Scientist: The target is primosomal replication protein N from Aquisalimonas: MGSDTQPPWPDNRLALTGQLLDDPQTRMTPAGVPVSRFTLEHESGQPEAGQHREVRFRIAVHARGQALQDVIGRLRAGSPVRVLGYLGRSGHRPEQHRLVVFARRIQPLTNETQGVE

The starting minibinder is: SEEELKAIRAEFEEKHEELKALVIDIKGLAKLLPNDEEVKEKVEESKALLKKVERYKKEGRVAEIVNELAAFLDEVIPVFIIKWFRVPPGQQ

This is the structural model for those sequences.
Amino acid sequence: MGSDTQPPWPDNRLALTGQLLDDPQTRMTPAGVPVSRFTLEHESGQPEAGQHREVRFRIAVHARGQALQDVIGRLRAGSPVRVLGYLGRSGHRPEQHRLVVFARRIQPLTNETQGVE
Amino acid sequence: SEEELKAIRAEFEEKHEELKALVIDIKGLAKLLPNDEEVKEKVEESKALLKKVERYKKEGRVAEIVNELAAFLDEVIPVFIIKWFRVPPGQQ
């Protein structure tokens, strides 16, 4: 019988950049709240123990709420983004314990001004 | 301070509205997943918290409950989102 209030659990925060693999799918909940899902493909080179390791993976991203919908509405397959959020799992069975991202922010990636003249 | 109290009240009002929506959402999900024990549990918990939140608001005690409210939303909203996308779109 502990307090109803507890310190926050240890950090579960991440930032990932990548490109959307598919157009976002958005569904309305019974309460009329939009929820969206898309797959993010990440690719980067990471230094590790004096070596260079190529990293590539795909991960589902879920987003809830109207605040994220303006950004999501501008995204399409191939759109580059940074997603800030936290990890959770997608299933109950051990073989279905795929990690997914729950987005708190989604930032379209923009290159600095390119020769648009 | 006055600004801190305004910020706390604003946070409470936003999260109170989120809880109202979540109660609707999780009850709707429970109808589509009648054998999901986790969803059943969250239905009862969300309804109980909504009653508690309404009482604290009536008593002018929103600052005392806003953190509990936020923690509950952070716990349950992800459960809802994951399971909601498992329901076929034609049944939503």

Colleague: All structures and binding effects here are computed rather than measured, so they may be mistaken.

Scientist: The first design makes the binder swaps D25H and F85E. Asp25 hydrogen-bonds to target Thr29 and the Ala31 backbone, while Phe85 lies against target Arg27, Val35, Ser36, Arg37 and His62. Does the pair hurt or help?

Colleague: It hurts predicted binding badly. No reliable pose emerges, plausibly because a charge replaces a well-packed ring and histidine fits the aspartate's site poorly.

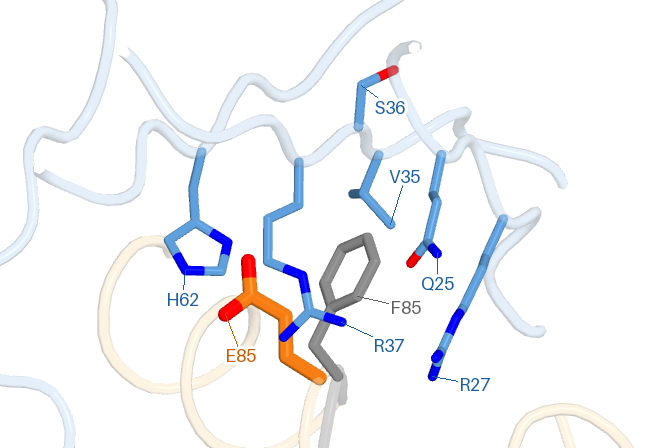
F85E is overlaid on the earlier pose near target Arg27, Val35, Arg37 and His62, with the old side chain gray, the new one orange and target residues blue. Only one of the repeated predictions is pictured each time, with dashes for its possible hydrogen bonds; a bond that most other predictions lack is treated as absent in the text.

Scientist: Is I82L with F85L worth synthesizing for tighter binding? Ile82 touches target His62, Ser90 and Phe102, sharing that histidine with binder Phe85.

Colleague: No, it is predicted to bind worse. Leu82 keeps the same partners, but Leu85 stops packing against target Arg27 and Ser36, and binder Arg86 loses its bond to target Ser90. Leucine probably covers too little of this broad patch.

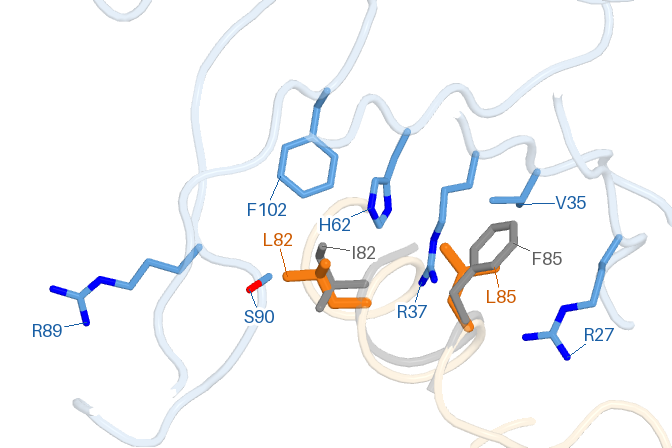
I82L and F85L are shown with target Arg27, Val35, Arg37, His62 and Phe102.

Scientist: Binder Arg86 hydrogen-bonds to target His92 and the Ser90 backbone, and Pro89 rests on target Arg27. Would dropping R86K with P89E mean missing a better binder?

Colleague: No, predicted binding is about the same. Lys86 loses those bonds, while Glu89 forms a salt bridge with target Arg27, which binder Gln92 now touches too. Gains and losses may cancel, and the starting design remains the incumbent.

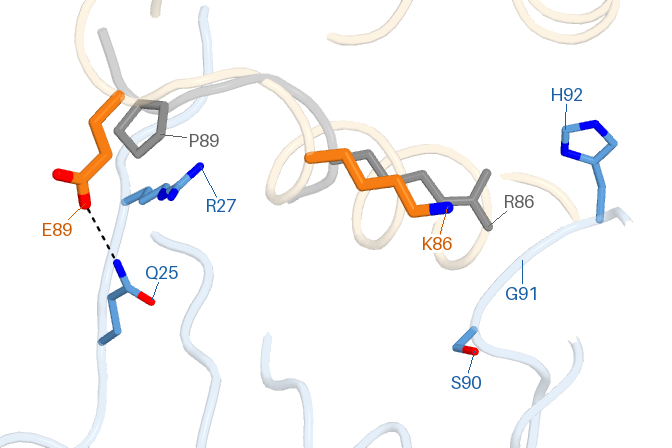
R86K and P89E are shown with target Arg27, Ser90, Gly91 and His92.

Scientist: D25H with I82E changes the aspartate at target Thr29 and the isoleucine at target His62 and Phe102. Is this a stronger binder?

Colleague: No, it is predicted to be far weaker, with no dependable pose. Burying glutamate in isoleucine's place is probably costly, though the histidine may share the blame.

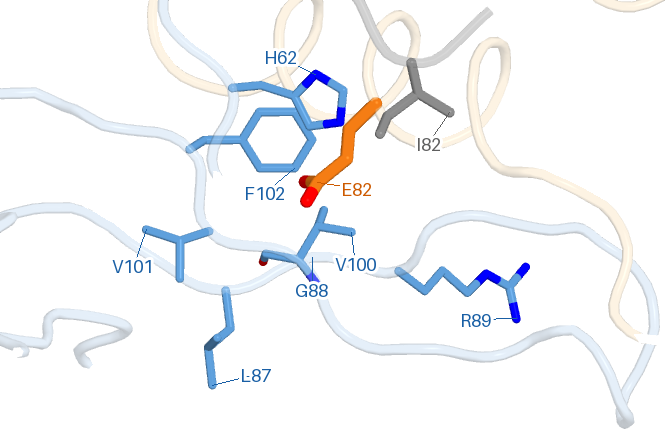
I82E is overlaid on the earlier pose near target His62, Val100 and Phe102.

Scientist: Ile77 leans on target Arg64, and Phe80 on target Thr29. Does binding survive I77P with F80R intact?

Colleague: No, modelled binding weakens sharply and the placement becomes uncertain. Proline likely disrupts the binder's third helix, while arginine puts a charge where a ring packed.

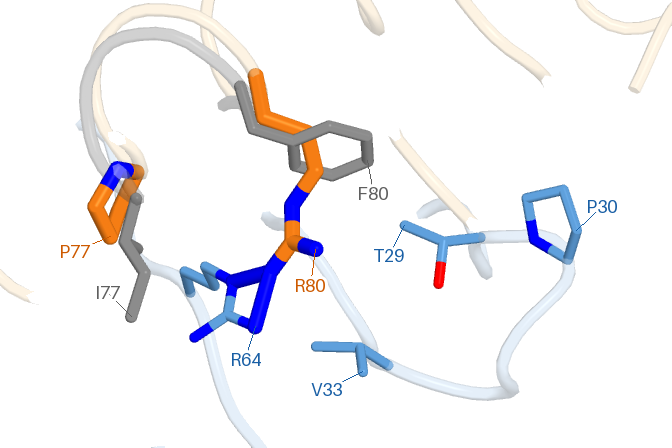
I77P and F80R are shown with target Thr29, Pro30, Val33 and Arg64.

Scientist: Next is I82K with V87L. Ile82 packs against target His62, Ser90 and Phe102, and Val87's backbone bonds to target Arg27. Does this bind less well than the incumbent?

Colleague: Yes, less well in the prediction. Leu87 keeps the backbone bond, but Lys82 only grazes target Ser90 and Gly91, and binder Phe85 leaves target His62. That suggests position 82 needs nonpolar packing.

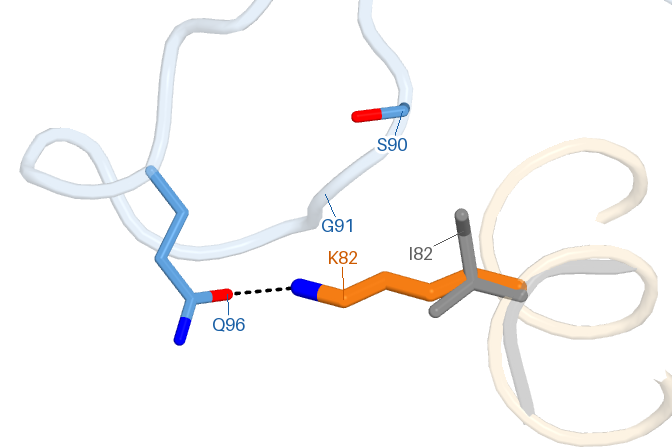
I82K is shown near target Ser90, Gly91 and Gln96, with the old binder overlaid on the new pose.

Scientist: R86E with P89K replaces the arginine bonded to target Ser90 and His92 and the proline on target Arg27. Does that hurt or help?

Colleague: It helps predicted binding, so both swaps enter the incumbent. Glu86 has no steady partner, and Lys89 only brushes target Arg27. That arginine gains a hydrogen bond with binder Gln92 and trades its backbone partner from binder Phe85 to Trp84. The tail may settle better, but the contacts don't clearly explain the gain.

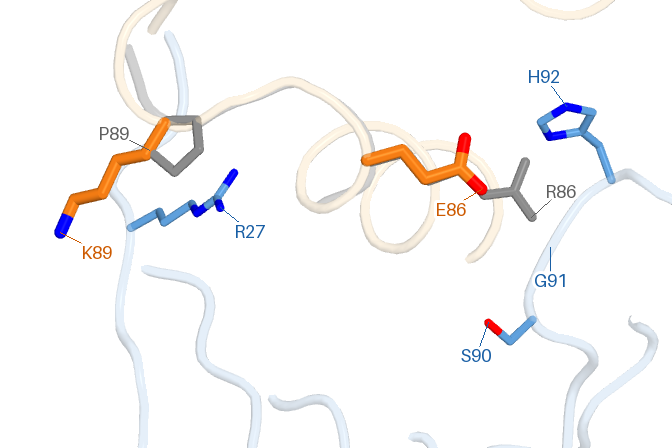
R86E and P89K are shown with target Arg27, Ser90, Gly91 and His92.

Scientist: Trp84 contacts target Arg27 through Pro30, and Phe85 covers target Arg27, Val35 through Arg37, and His62. Is W84F with F85W worth synthesizing?

Colleague: Yes, it is expected to bind better and becomes the incumbent. Phe84 gives up a hydrogen bond to target Met28 but adds packing against target Arg27 and Val35. Trp85 extends to target Gln25, and binder Glu86 now bonds to target His92. The exchanged rings seem to match their patches better, though neither earns the credit alone.

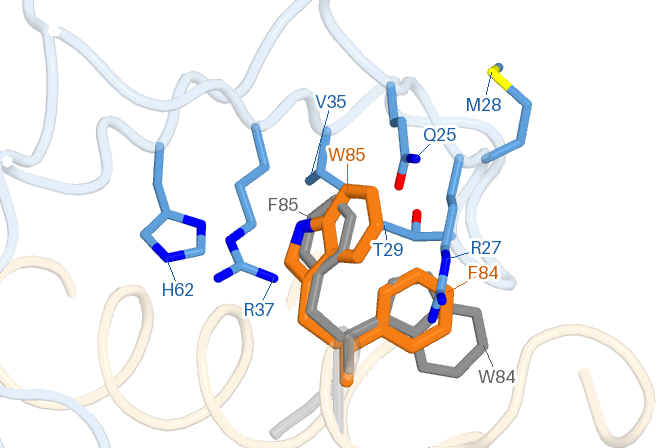
W84F and F85W are shown with target Gln25, Arg27, Met28, Val35 and His62.

Scientist: Ala21 skims target Ala31, Val33 and Arg64, while Phe84 covers target Arg27 through Pro30 and Val35. Would I miss a better binder by dropping A21F with F84L?

Colleague: No, drop it; predicted binding falls steeply. Phe21 packs against target Ala31 and Val33, but Leu84's side chain reaches only target Val35, and binder Ile24 loses target Pro30. The lost ring probably outweighs the added one.

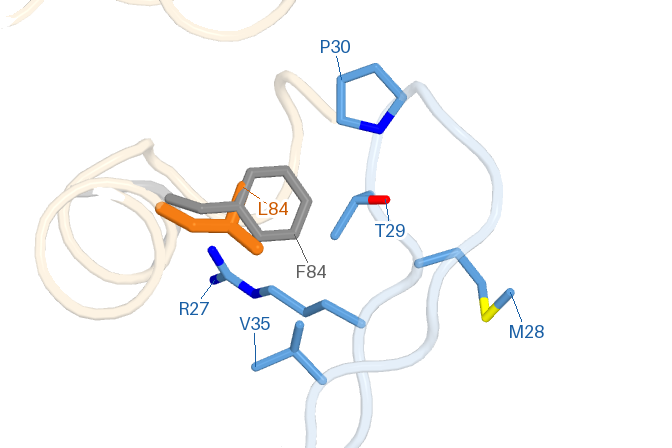
F84L is shown with target Arg27, Met28, Thr29, Pro30 and Val35.

Scientist: Asp25 bonds to and packs against target Thr29 and Ala31, and Gln92 rests on target Arg27. Is D25S with Q92A stronger?

Colleague: No, it is computed to be much weaker. Ser25 keeps the hydrogen bonds but loses the packing, and Ala92 makes no lasting contact. Aspartate's size or charge may matter, as may the tail's grip.

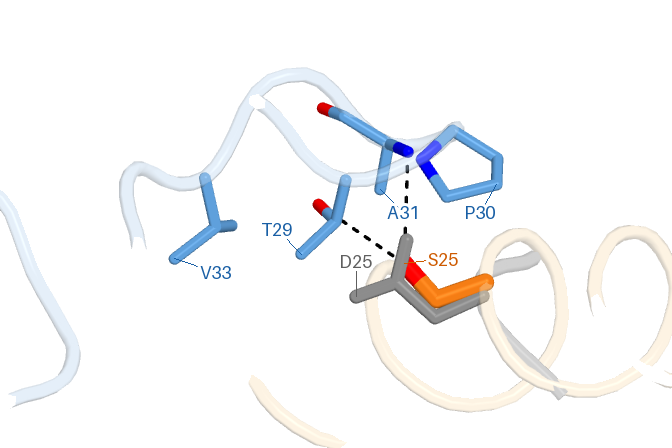
D25S is shown with target Thr29, Pro30, Ala31 and Val33.

Scientist: Does binding survive D25H with E86I? Asp25 holds target Thr29 and Ala31, and Glu86 bonds to target His92.

Colleague: No, it weakens greatly in the prediction, leaving no trustworthy pose. Every design with D25H fares this way, which casts suspicion on the histidine without isolating it.

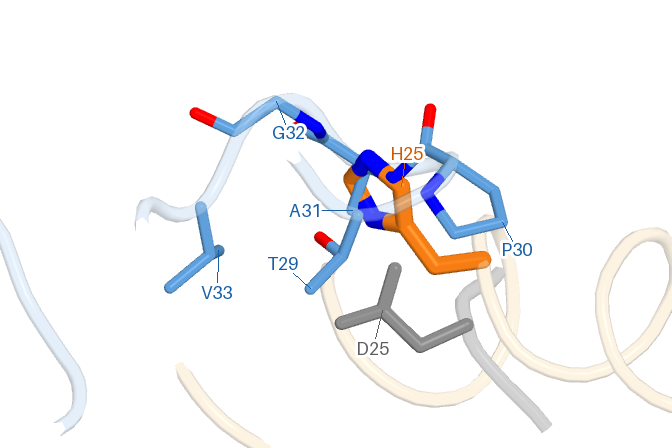
D25H is overlaid on the earlier pose near target Thr29, Pro30 and Ala31.

Scientist: Ile24 sits on target Pro30 and Ala31, and Phe84 spans target Arg27 through Pro30 and Val35. Does I24R with F84M bind less well?

Colleague: Yes, far less well as modelled. Arg24 finds no stable partner, and Met84 keeps its backbone bond but packs only against target Thr29. Flexible chains probably cover this stretch poorly.

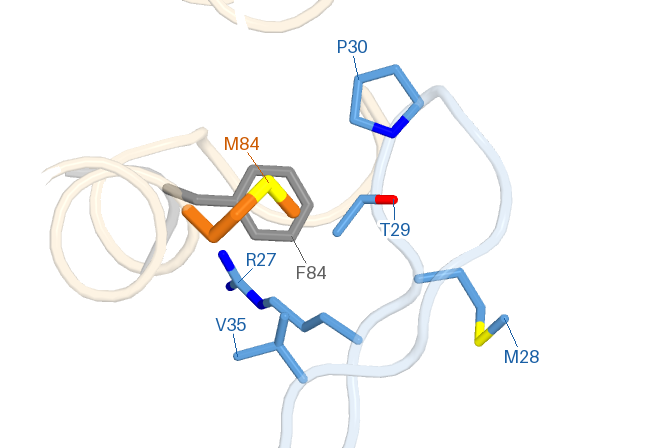
F84M is shown with target Arg27, Met28, Thr29, Pro30 and Val35.

Scientist: Gly28 hardly reaches target Pro30, and Ile82 sits against target His62, Ser90 and Phe102. Does G28R with I82W hurt or help?

Colleague: It hurts predicted binding severely. Arg28 packs against target Pro30 and salt bridges appear elsewhere, but binder Ile24 loses that proline. Trp82 leaves target His62 and Phe102 for Arg89 through His92, suggesting it is too large for isoleucine's niche.

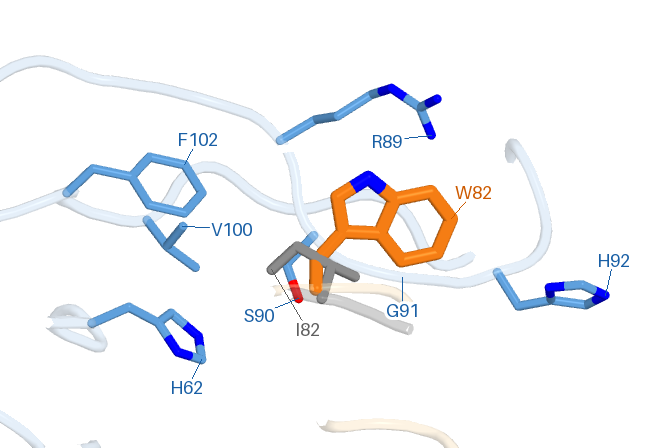
I82W is shown with target His62, Arg89, Ser90, His92 and Phe102.

Scientist: Is D25Q with K89Y worth making? Asp25 bonds to target Thr29 and Ala31, while Lys89 just grazes target Arg27.

Colleague: No, it is expected to bind far worse, and its pose is unresolved. Glutamine is longer than aspartate and neutral, which may spoil the fit, although tyrosine could contribute.

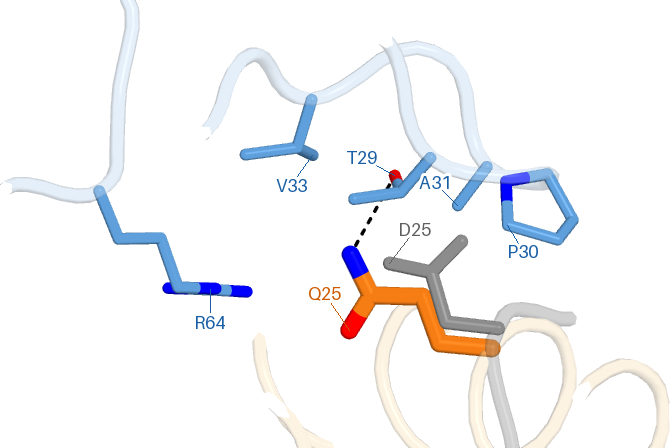
D25Q is shown with target Thr29, Ala31, Val33 and Arg64.

Scientist: I77V with F80N changes the residues resting on target Arg64 and Thr29, respectively. Would skipping it cost me a better binder?

Colleague: No, computed binding declines sharply. Val77 still touches target Arg64, but Asn80 loses steady contact, and binder Phe84 slips off target Met28 and Pro30. The ring at 80 may brace its neighbour.

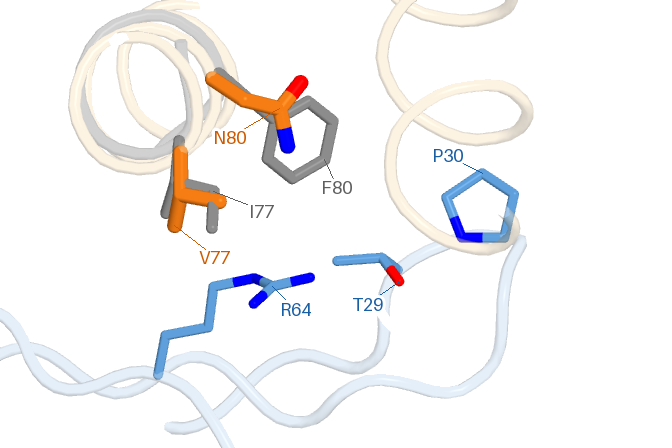
I77V and F80N are shown with target Thr29, Pro30 and Arg64.

Scientist: Asp25 meets target Thr29 and Ala31, and Val87's backbone bonds to target Arg27. Is D25S with V87R a stronger binder?

Colleague: No, it is predicted to be far weaker. Ser25 again keeps the bonds without the packing. Arg87 loses its backbone bond and sits near target Arg27, where the like charges probably repel.

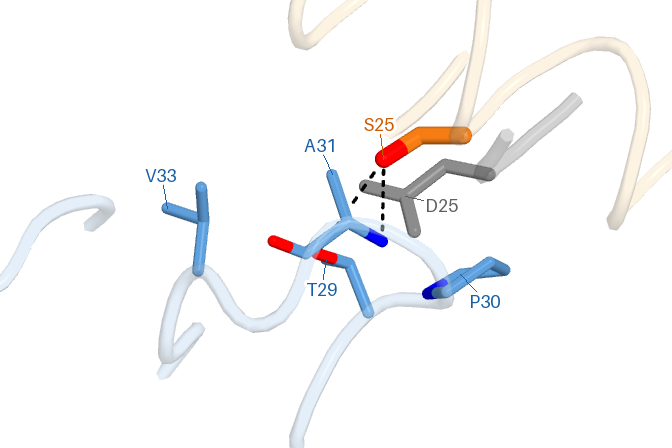
D25S is shown beside target Thr29, Pro30, Ala31 and Val33.

Scientist: Glu45, in the binder's second helix, has no steady target contact, and Val87 has that backbone bond to target Arg27. Does binding survive E45K with V87I?

Colleague: Yes, and it is predicted to improve, making this the incumbent. Ile87 keeps the bond, and Lys45 has no steady partner either. Target Arg64 switches its salt bridge from binder Glu18 to Asp25, and binder Asp74 pairs with target Arg104. A subtle repositioning is possible, but the swapped residues' own contacts don't explain the gain.

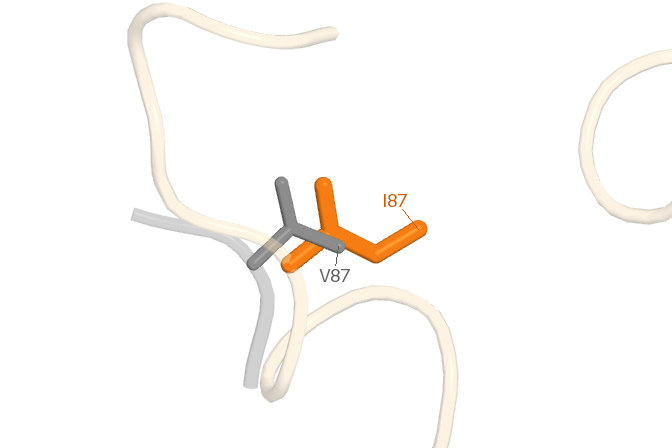
V87I is shown with no target residue close enough to be drawn.

Scientist: Ile24 covers target Pro30 and Ala31, and Phe84 covers target Arg27 through Pro30 and Val35. Does I24W with F84H bind less well than the incumbent?

Colleague: Yes, much less well by prediction. Trp24 retains both partners, but His84 makes only a backbone bond to target Arg27. A smaller, more polar ring apparently cannot reproduce phenylalanine's packing.

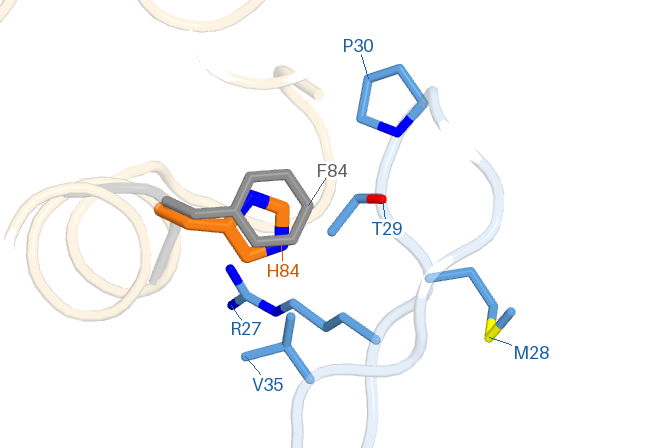
F84H is shown with target Arg27, Met28, Thr29, Pro30 and Val35.

Scientist: Asp25 now engages target Thr29, Ala31 and Arg64, and Ile81 lies against target His62, Arg64 and Phe102. Does D25T with I81V hurt or help?

Colleague: It hurts modelled binding greatly, and no convincing pose remains. Threonine cannot form the salt bridge, and the shorter valine may leave a gap.

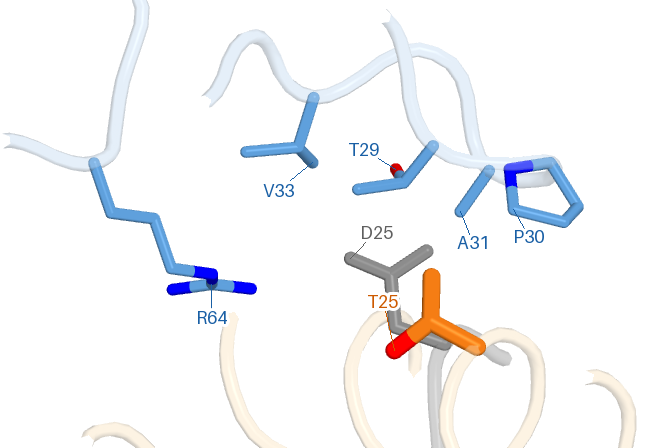
D25T is shown with target Thr29, Ala31, Val33 and Arg64.

Scientist: Which design is best overall?

Colleague: The incumbent, carrying E45K, W84F, F85W, R86E, V87I and P89K, is predicted to bind far better than the start, with a confidently modelled interface. Its sequence is: SEEELKAIRAEFEEKHEELKALVIDIKGLAKLLPNDEEVKEKVEKSKALLKKVERYKKEGRVAEIVNELAAFLDEVIPVFIIKFWEIPKGQQ

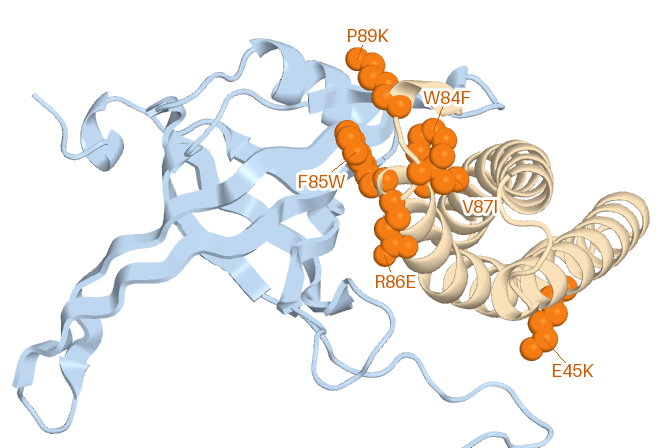
The final complex shows the target in pale blue and the binder in pale orange, with side chains that differ from the start as orange spheres.

Scientist: So what does this target want from a binder?

Colleague: The predictions favor a nonpolar helix face laid across its strands. Binder Phe84 covers target Arg27 through Pro30, and Trp85 spans the broad target patch from Gln25 to His62. Binder Ile81 and Ile82 supply medium-sized branched chains for target His62 and Phe102, supported by binder Ile77, Pro78 and Phe80.

On the first helix, they favor nonpolar Ile24 against target Pro30 and Ala31, and short, acidic Asp25 to engage target Thr29, Ala31 and Arg64. At the edges, binder Asp74 pairs with target Arg104, while binder Gln92 and the Ile87 backbone hold target Arg27.

The swaps come in pairs, so rules for single positions are inferences. Still, the predictions argue against replacing binder Asp25, giving up the large hydrophobic rings at 80, 84 or 85, putting charge or extra bulk at 82, or placing proline at 77 or arginine at 24 or 87.